# Fitting a minibinder to a phosphohydrolase

Let's begin with a phenylalanine. It sat on a helix of our target, a phosphohydrolase, where leucines from an 85-residue minibinder gathered around its ring. Around it lay a largely hydrophobic surface, with arginines nearby. Every structure and every effect on binding here was computed, and none has been tested by experiment.

Here is the target: MKEDLSQFIGLSDSRLFHMRGVAYKSYELARNVFKMEEDKARSLFTMGLMHDFAYAFVENQTEHEHEGGRILELSGFNWAEAVFNHGDPDADNWTDELLILNLADMTTSPDGKPITIGQRLEDIENRYGTDSIQATKARKLNKRIKEELAKRNLIIPNL

And here is the starting binder: MDILDEILDDDDLLLYLAILMQYAKVVYEYHNGKSHKKSKKKFLKLLKKANKRKKFDVLVELLGLDDSFSPKSMKKIIESFIDDD

Backbone model:
Amino acid sequence: MKEDLSQFIGLSDSRLFHMRGVAYKSYELARNVFKMEEDKARSLFTMGLMHDFAYAFVENQTEHEHEGGRILELSGFNWAEAVFNHGDPDADNWTDELLILNLADMTTSPDGKPITIGQRLEDIENRYGTDSIQATKARKLNKRIKEELAKRNLIIPNL
Amino acid sequence: MDILDEILDDDDLLLYLAILMQYAKVVYEYHNGKSHKKSKKKFLKLLKKANKRKKFDVLVELLGLDDSFSPKSMKKIIESFIDDD
Repeated sequence: MKEDLSQFIGLSDSRLFHMRGVAYKSYELARNVFKMEEDKARSLFTMGLMHDFAYAFVENQTEHEHEGGRILELSGFNWAEAVFNHGDPDADNWTDELLILNLADMTTSPDGKPITIGQRLEDIENRYGTDSIQATKARKLNKRIKEELAKRNLIIPNL
Repeated sequence: MDILDEILDDDDLLLYLAILMQYAKVVYEYHNGKSHKKSKKKFLKLLKKANKRKKFDVLVELLGLDDSFSPKSMKKIIESFIDDD
């Protein structure tokens, strides 16, 4: 294909690589950890791929999660609520989709490479400071991810 | 090799994402009272491109295989939006 498709997307290469990484990880978790059927796992690949799309329309973190989720709900995506709540450790209803998305997002580097949650947290702490709002939120999210995995008796090696 | 490996070279993934992004953009613009004529035209052009490349069946699979959510359903929804431009 010779057409430049980037004009239809409006996101940085790093963001696109991150979204691709989260898509693959979401699919892997759905199939291999949550034991979901192939059609459901393919749907969650699309969830991961689209989770950050709203950065093309909005600038700040909270707006992208909420506006992205709202647009996806209006668009008919059944995982839109997970996108709305992703990154929020205090979300009330942790569906399997939300857990998968948060876990995939926290184990994919900003440029799309697989990393551990520990490495992700260290990067956030180094970038923003240990006492920053960002680091505090990330630690709460990691704690909640571990709790939700434990509730389901799910074990992920090298988390 | 999974179906994802068959469609996930950079060009195929970008086309899939571009189609989804344009669909979401039309929905966003419609519900925010903005002009969506250009975005609607871009979405329809991308669907036509996907069909010409024989990627349509793969896109249907990746969009979750629900009739309410297929590329055909998305096209029908977007074409129903009234544009005052």

That phenylalanine was the target's Phe45. The binder's first helix lay against it, while the second ran across the site, from target Leu5 and Ile9 to Leu74. A script chose the substitutions, always applying them to the binder that was the best design so far.

## 1. L4F, L15M, L17F and K45F

Together, L4F, L15M, L17F and K45F left the modelled interaction about as strong as before. The binder's Phe17 kept the leucine's contacts with target Ile9 and Leu49, adding Leu11, Leu16, Met19 and Met50. Its Phe4 gained target Arg42, its Met15 stayed on Leu5, and its new Phe45 reached Phe8. So extra packing brought no predicted advantage, and the starting design stayed.

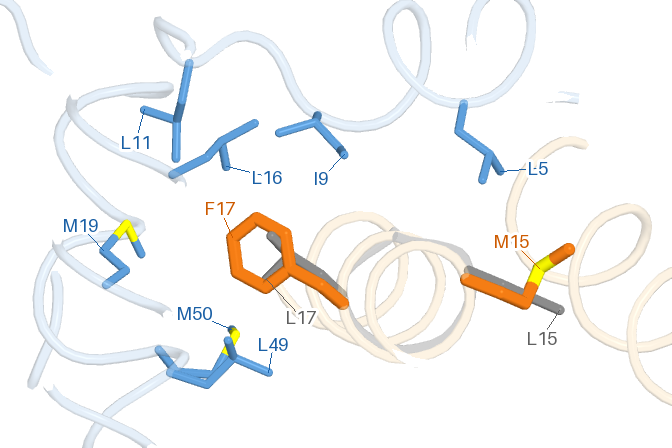
L17F and L15M near target Leu5, Ile9, Leu49 and Met50, with old side chains gray, new ones orange and target residues blue. Each close-up shows one of several predicted models, with close polar atoms joined by dashes; only those that persist from model to model count as bonds in the text.

## 2. D2N, I3H and R53K

The next candidate, with D2N, I3H and R53K, was expected neither to help nor to hurt. The binder's Asn2 found target Tyr27, but His3 only brushed Arg42, where isoleucine had packed, and Lys53 grazed Met1. Binder Lys49 also lost its salt bridge to target Glu3. Gains and losses may have cancelled, and nothing was kept.

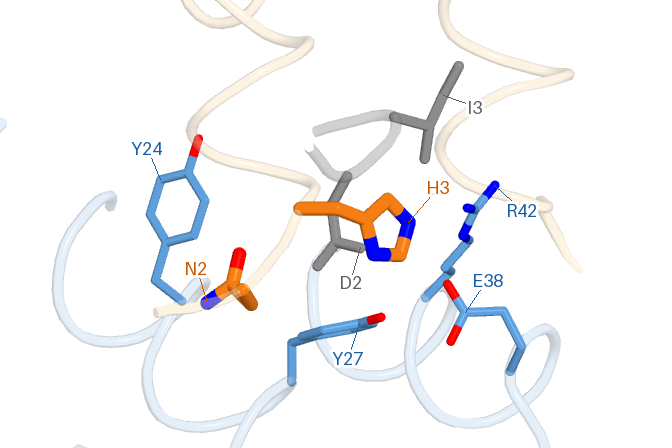
D2N and I3H beside target Tyr27, Glu38 and Arg42, with the old binder overlaid on the new pose.

## 3. M21V, K25R and L62T

With M21V, K25R and L62T, the modelled interaction got stronger. On the second helix, the binder's Val21 kept target Ile9 and traded Leu11 and Phe53 for Met50. Its Arg25 still lay against target Phe57, but now also hydrogen-bonded to the backbone of Ile9, a natural job for a guanidinium group. Binder Thr62 remained peripheral, while neighboring Leu63 gained a backbone hydrogen bond to target Thr46. We couldn't divide the credit, and all three substitutions went forward.

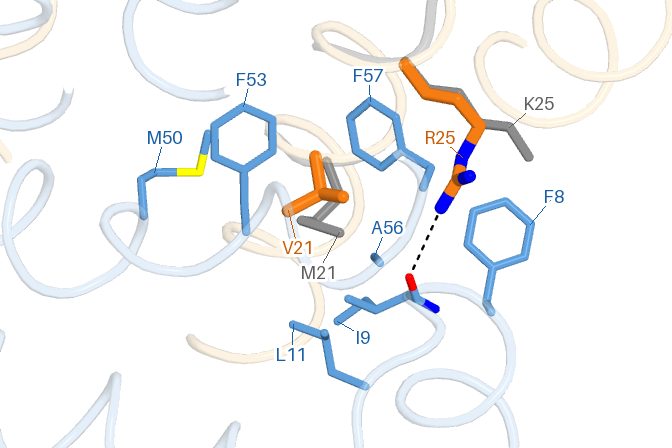
M21V and K25R among target Ile9, Met50, Phe53 and Phe57.

## 4. D2S, L4I, F43L and I77R

D2S, L4I, F43L and I77R were jointly predicted to stabilize the complex. Look at binder position 77, on the fifth helix. Isoleucine had no steady partner there, whereas arginine hydrogen-bonded to the backbone of target Leu74 and Ser75. Those residues end a helix, where exposed carbonyls tend to welcome a positive donor.

Meanwhile, the binder's Ile4 added target Tyr24 to Tyr27 and Phe45, Ser2 met Tyr27, and Leu43 stayed off the interface. No single substitution was isolated, and the set became the best design so far.

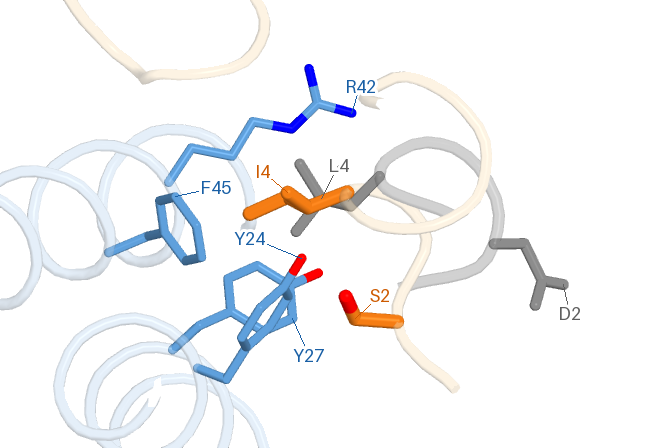
L4I and D2S next to target Tyr24, Tyr27 and Phe45.

## 5. D10E

D10E made no appreciable difference to the modelled interaction. In this binder loop, aspartate and glutamate both formed a salt bridge with target Arg20, suggesting that either length would serve. The aspartate stayed.

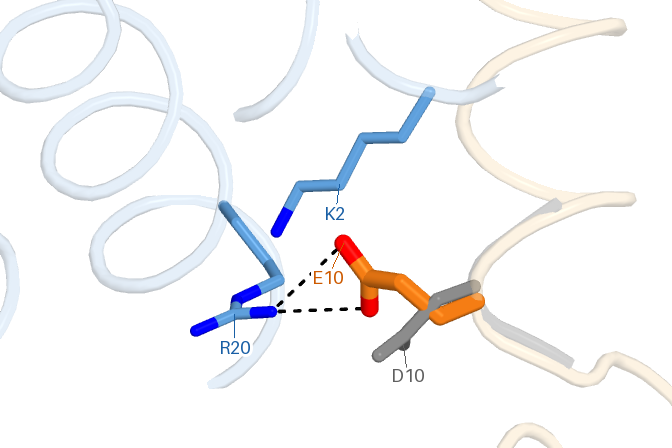
D10E with target Lys2 and Arg20.

## 6. L47I

L47I was likewise predicted to be neutral. Neither side chain at this position on the binder's third helix made steady contact with the target, so there was probably little to gain or lose. Leucine was retained.

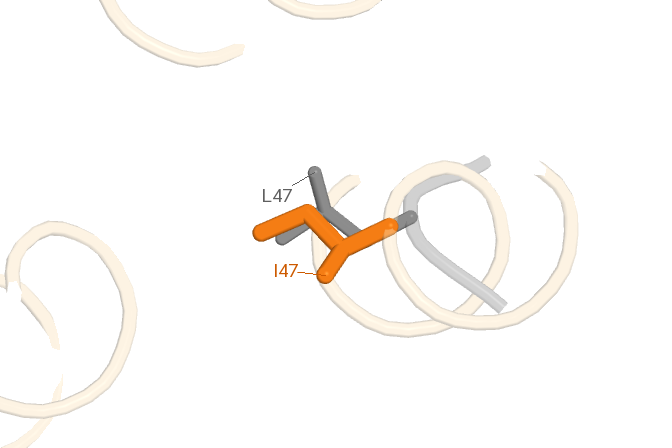
L47I, with no target residue near enough to be drawn.

## 7. L17M, H31W and F69Y

Combining L17M, H31W and F69Y made the modelled interaction much weaker. The binder's Met17 kept target Leu49 and reached Leu16 and Met19, but let go of Ile9. Trp31 simply replaced histidine against target Leu74. Binder Tyr69 kept target Phe77 and exchanged packing on Gly76 for a hydrogen bond to the Ser75 backbone, while binder Val27 lost Ser75. Disturbed packing at both ends may explain the result, and the candidate was dropped.

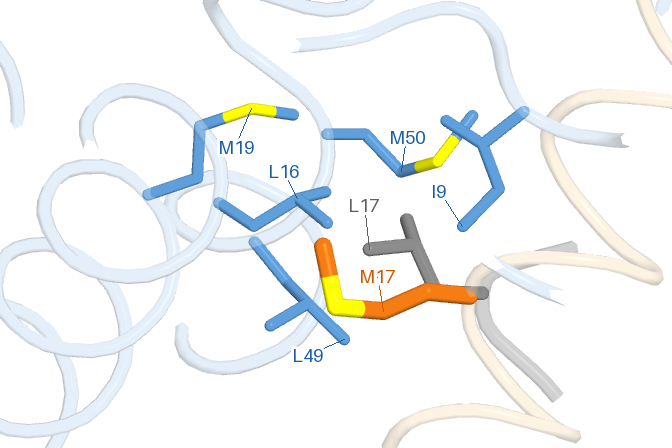
L17M amid target Ile9, Leu16, Met19 and Leu49.

## 8. D11P, L13A, L63F and F69G

D11P, L13A, L63F and F69G were expected to hurt considerably. The binder's Ala13 merely grazed target Arg20 and lost the leucine's packing on Phe45 and Leu49. Its Gly69 abandoned target Gly76 and Phe77, and its Pro11 left Lys2. Binder Phe63 did add target Arg42, but that apparently couldn't offset so much lost side-chain surface. None was adopted.

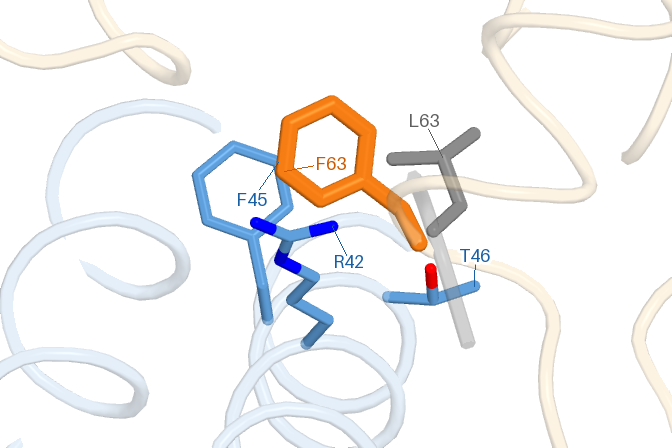
L63F facing target Arg42, Phe45 and Thr46.

## 9. Y23I, K42M and E61A

Next came Y23I, K42M and E61A, predicted to destabilize the complex severely. The binder's Met42 packed on target Phe8 as lysine had, but Ile23 lost the tyrosine's contact with Ser75, and Ala61 lost a faint touch on Arg42. The effects spread: binder Val27 left target Ser75, and the hydrogen bonds from binder Leu63 to Thr46 and binder Arg77 to Leu74 disappeared. That wider loosening may have been the cost, so the set was discarded.

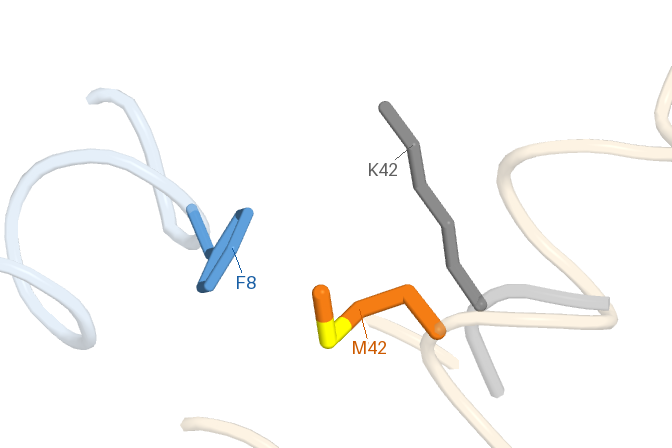
K42M against target Phe8.

## 10. L17I

On its own, L17I weakened the modelled interaction. Isoleucine held target Leu49 but lost Ile9, as did binder Ala18 next door. Leucine and isoleucine are isomers, so shape was the likely issue: branching close to the backbone may have kept the side chain from spanning this hydrophobic patch. Leucine stayed.

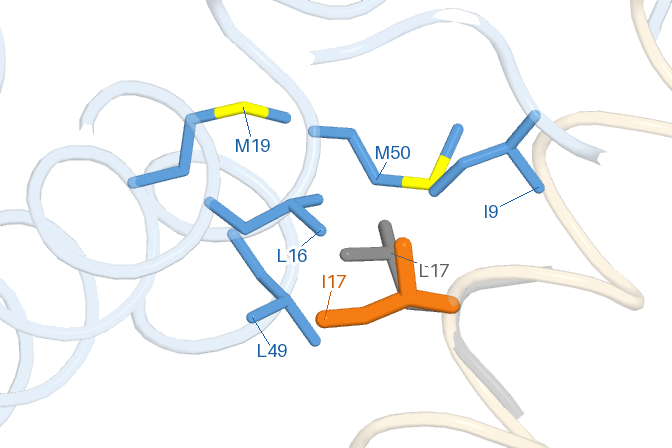
L17I with target Ile9, Leu49 and Met50.

## 11. L13W

L13W, also alone, was predicted to stabilize the complex. Where leucine had packed on target Arg20, Phe45 and Leu49, tryptophan lay against Leu16, Phe17 and Arg20. A broad indole suits both hydrophobic neighbors and the flat end of an arginine.

The binder's first helix also changed partners. Its Ile7 reached target Phe45, and its Leu8 gained packing and a backbone hydrogen bond with Arg20, though its Ser2 and Asp5 left Tyr27 and Tyr24. The benefit may have come from the ring and this rearrangement together. Trp13 was carried forward.

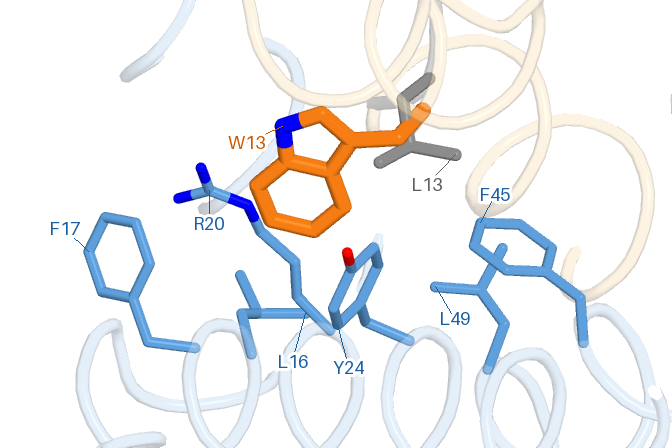
L13W among target Leu16, Phe17, Arg20, Phe45 and Leu49.

## 12. L14E, R25F and T62Y

With L14E, R25F and T62Y, the modelled interaction got far weaker. The binder's Glu14 lost target Lys2 and set a charge against hydrophobic Leu5. Its Phe25 kept target Phe57 but had no side-chain donor for the Ile9 backbone. Binder Tyr62 gained packing on target Arg42, yet Trp13 slipped off Leu16 and Phe17. Any of those losses could have contributed, and the candidate was set aside.

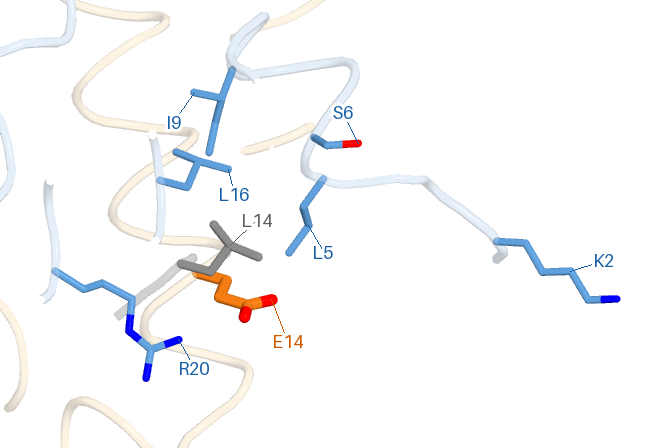
L14E near target Lys2, Leu5 and Ile9.

## 13. D11E, W13L, L17F and L63F

D11E, W13L, L17F and L63F were expected to hurt. Restoring leucine at binder position 13 gave up target Leu16 and Phe17, and the new contacts of binder Ile7 and Leu8 went too. Binder Glu11 kept the salt bridge to target Lys2, binder Phe17 added Leu16, and binder Phe63 traded Thr46 for Arg42 and Phe45. Given candidate 11, removing the tryptophan was the likeliest cause, though not isolated here. Nothing was kept.

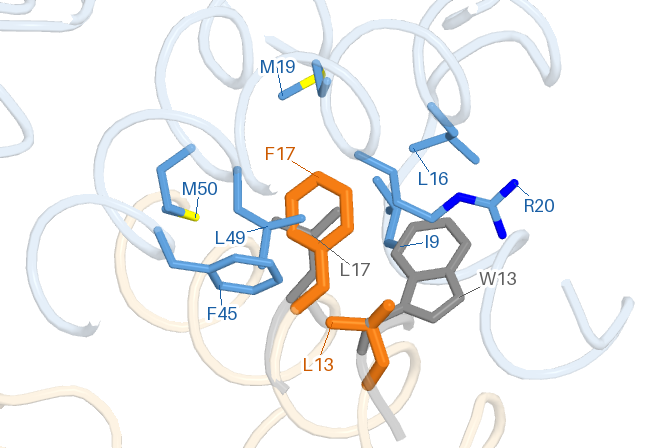
L17F and W13L with target Leu16, Met19, Arg20, Phe45 and Leu49.

## 14. V27L

The single substitution V27L was predicted to destabilize the complex. Valine had packed on target Leu74 and Ser75, whereas leucine kept only Ser75, and binder Val21 lost target Phe57. Notice that the larger side chain covered less. This spot on the second helix seemed to suit compact valine, which remained.

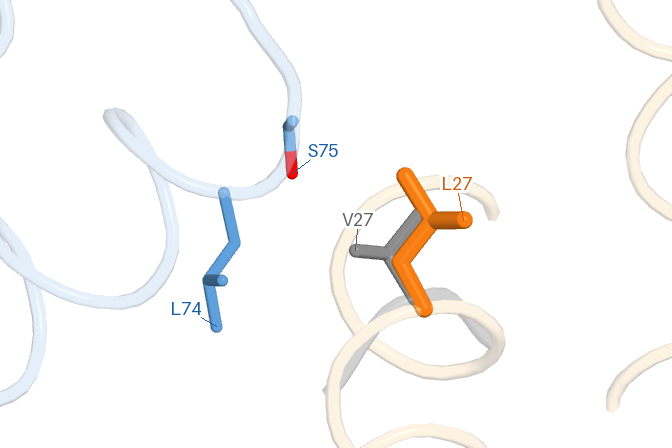
V27L beside target Leu74 and Ser75.

## 15. L8T, L20Y, D66Q and F69Y

L8T, L20Y, D66Q and F69Y sharply weakened the modelled interaction. The binder's Thr8 hydrogen-bonded to target Tyr24 but surrendered Arg20 and Phe45. Its Tyr20 kept target Met50 while exchanging Phe77 for Thr46, and its Gln66 still only skimmed Gly76. Binder Tyr69 lost all steady contact, and binder Glu61 and Leu63 lost their backbone hydrogen bonds. Adding hydroxyls where nonpolar side chains had fitted was plausibly costly, and the set was dropped.

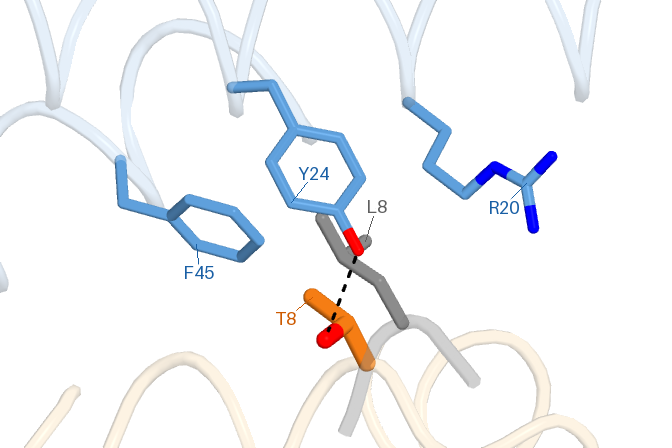
L8T with target Arg20, Tyr24 and Phe45.

## 16. A18K

A18K was expected to hurt. Lysine kept the alanine's contact with target Ile9 and added Leu5 and Phe8, but it brought a charge among hydrophobic residues without forming a salt bridge. Binder Ile7 also lost target Phe45, and binder Leu8 lost Arg20. Either the bulk or the charge may have unsettled the fit, so alanine stayed.

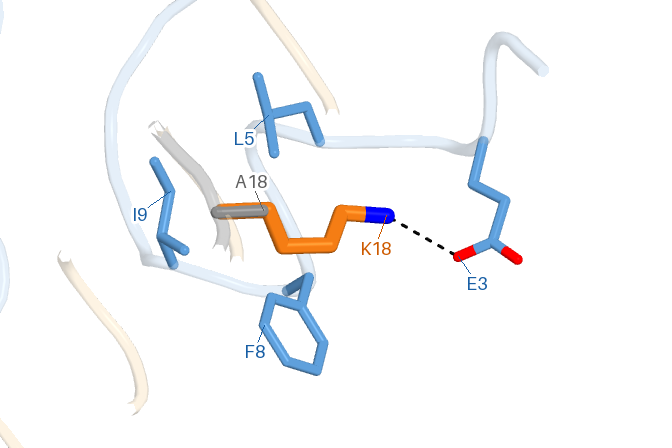
A18K near target Glu3, Leu5, Phe8 and Ile9.

## 17. Y28D, K42V, F69L and R77Y

Y28D, K42V, F69L and R77Y together were predicted to destabilize the complex. The binder's Asp28 kept target Ile71 and formed a salt bridge with Arg70, but sat near the like charge of Glu67. Its Val42 stayed on target Phe8, its Leu69 kept only Phe77, and its Tyr77 lost the arginine's hydrogen bonds to Leu74 and Ser75. The looser hold on that helix end probably contributed, and the candidate was not adopted.

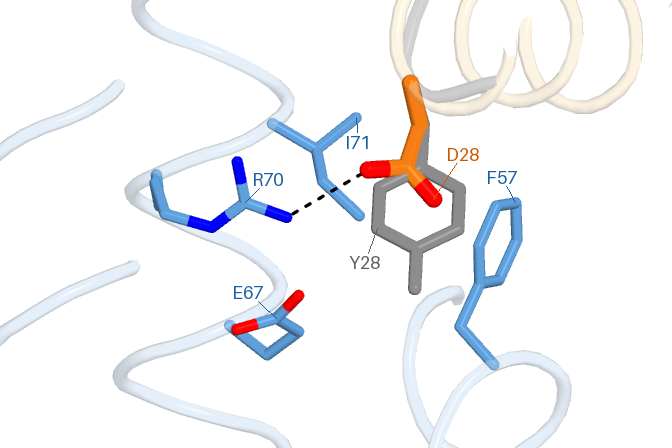
Y28D among target Phe57, Glu67, Arg70 and Ile71.

## What the target asked for

The best design overall was candidate 11, carrying D2S, L4I, L13W, M21V, K25R, F43L, L62T and I77R. Its modelled interaction was much stronger than the starting design's, and its interface was predicted with confidence.

Here is its sequence: MSIIDEILDDDDWLLYLAILVQYARVVYEYHNGKSHKKSKKKLLKLLKKANKRKKFDVLVETLGLDDSFSPKSMKKRIESFIDDD

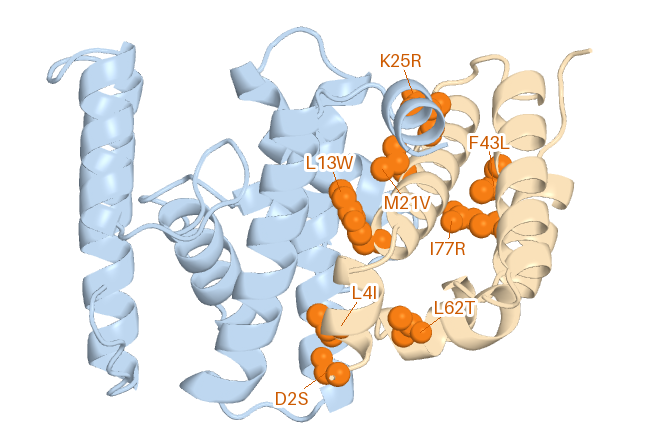
The final complex, with the target pale blue, the binder pale orange and side chains that differ from the start as orange spheres.

So what should we take away? The predictions favored well-fitted hydrophobic side chains along the binder's second helix. Single substitutions gave the clearest evidence: tryptophan at 13 against target Leu16, Phe17 and Arg20; leucine at 17 spanning Ile9 and Leu49; small alanine at 18 on Ile9; and valine at 27 against Leu74 and Ser75.

Grouped substitutions gave more tentative support to aliphatic residues at binder positions 4 and 8 around target Phe45, leucine at 14 on Leu5, and Leu20 and Val21 over Met50. They also favored phenylalanine at 69 against the target's Gly76–Phe77 loop, and arginines at 25 and 77 donating hydrogen bonds to the target backbone.

The predictions discouraged stripping down these anchors, placing charges against the Leu5–Ile9 patch, and enlarging side chains that already fitted simply to gain contacts.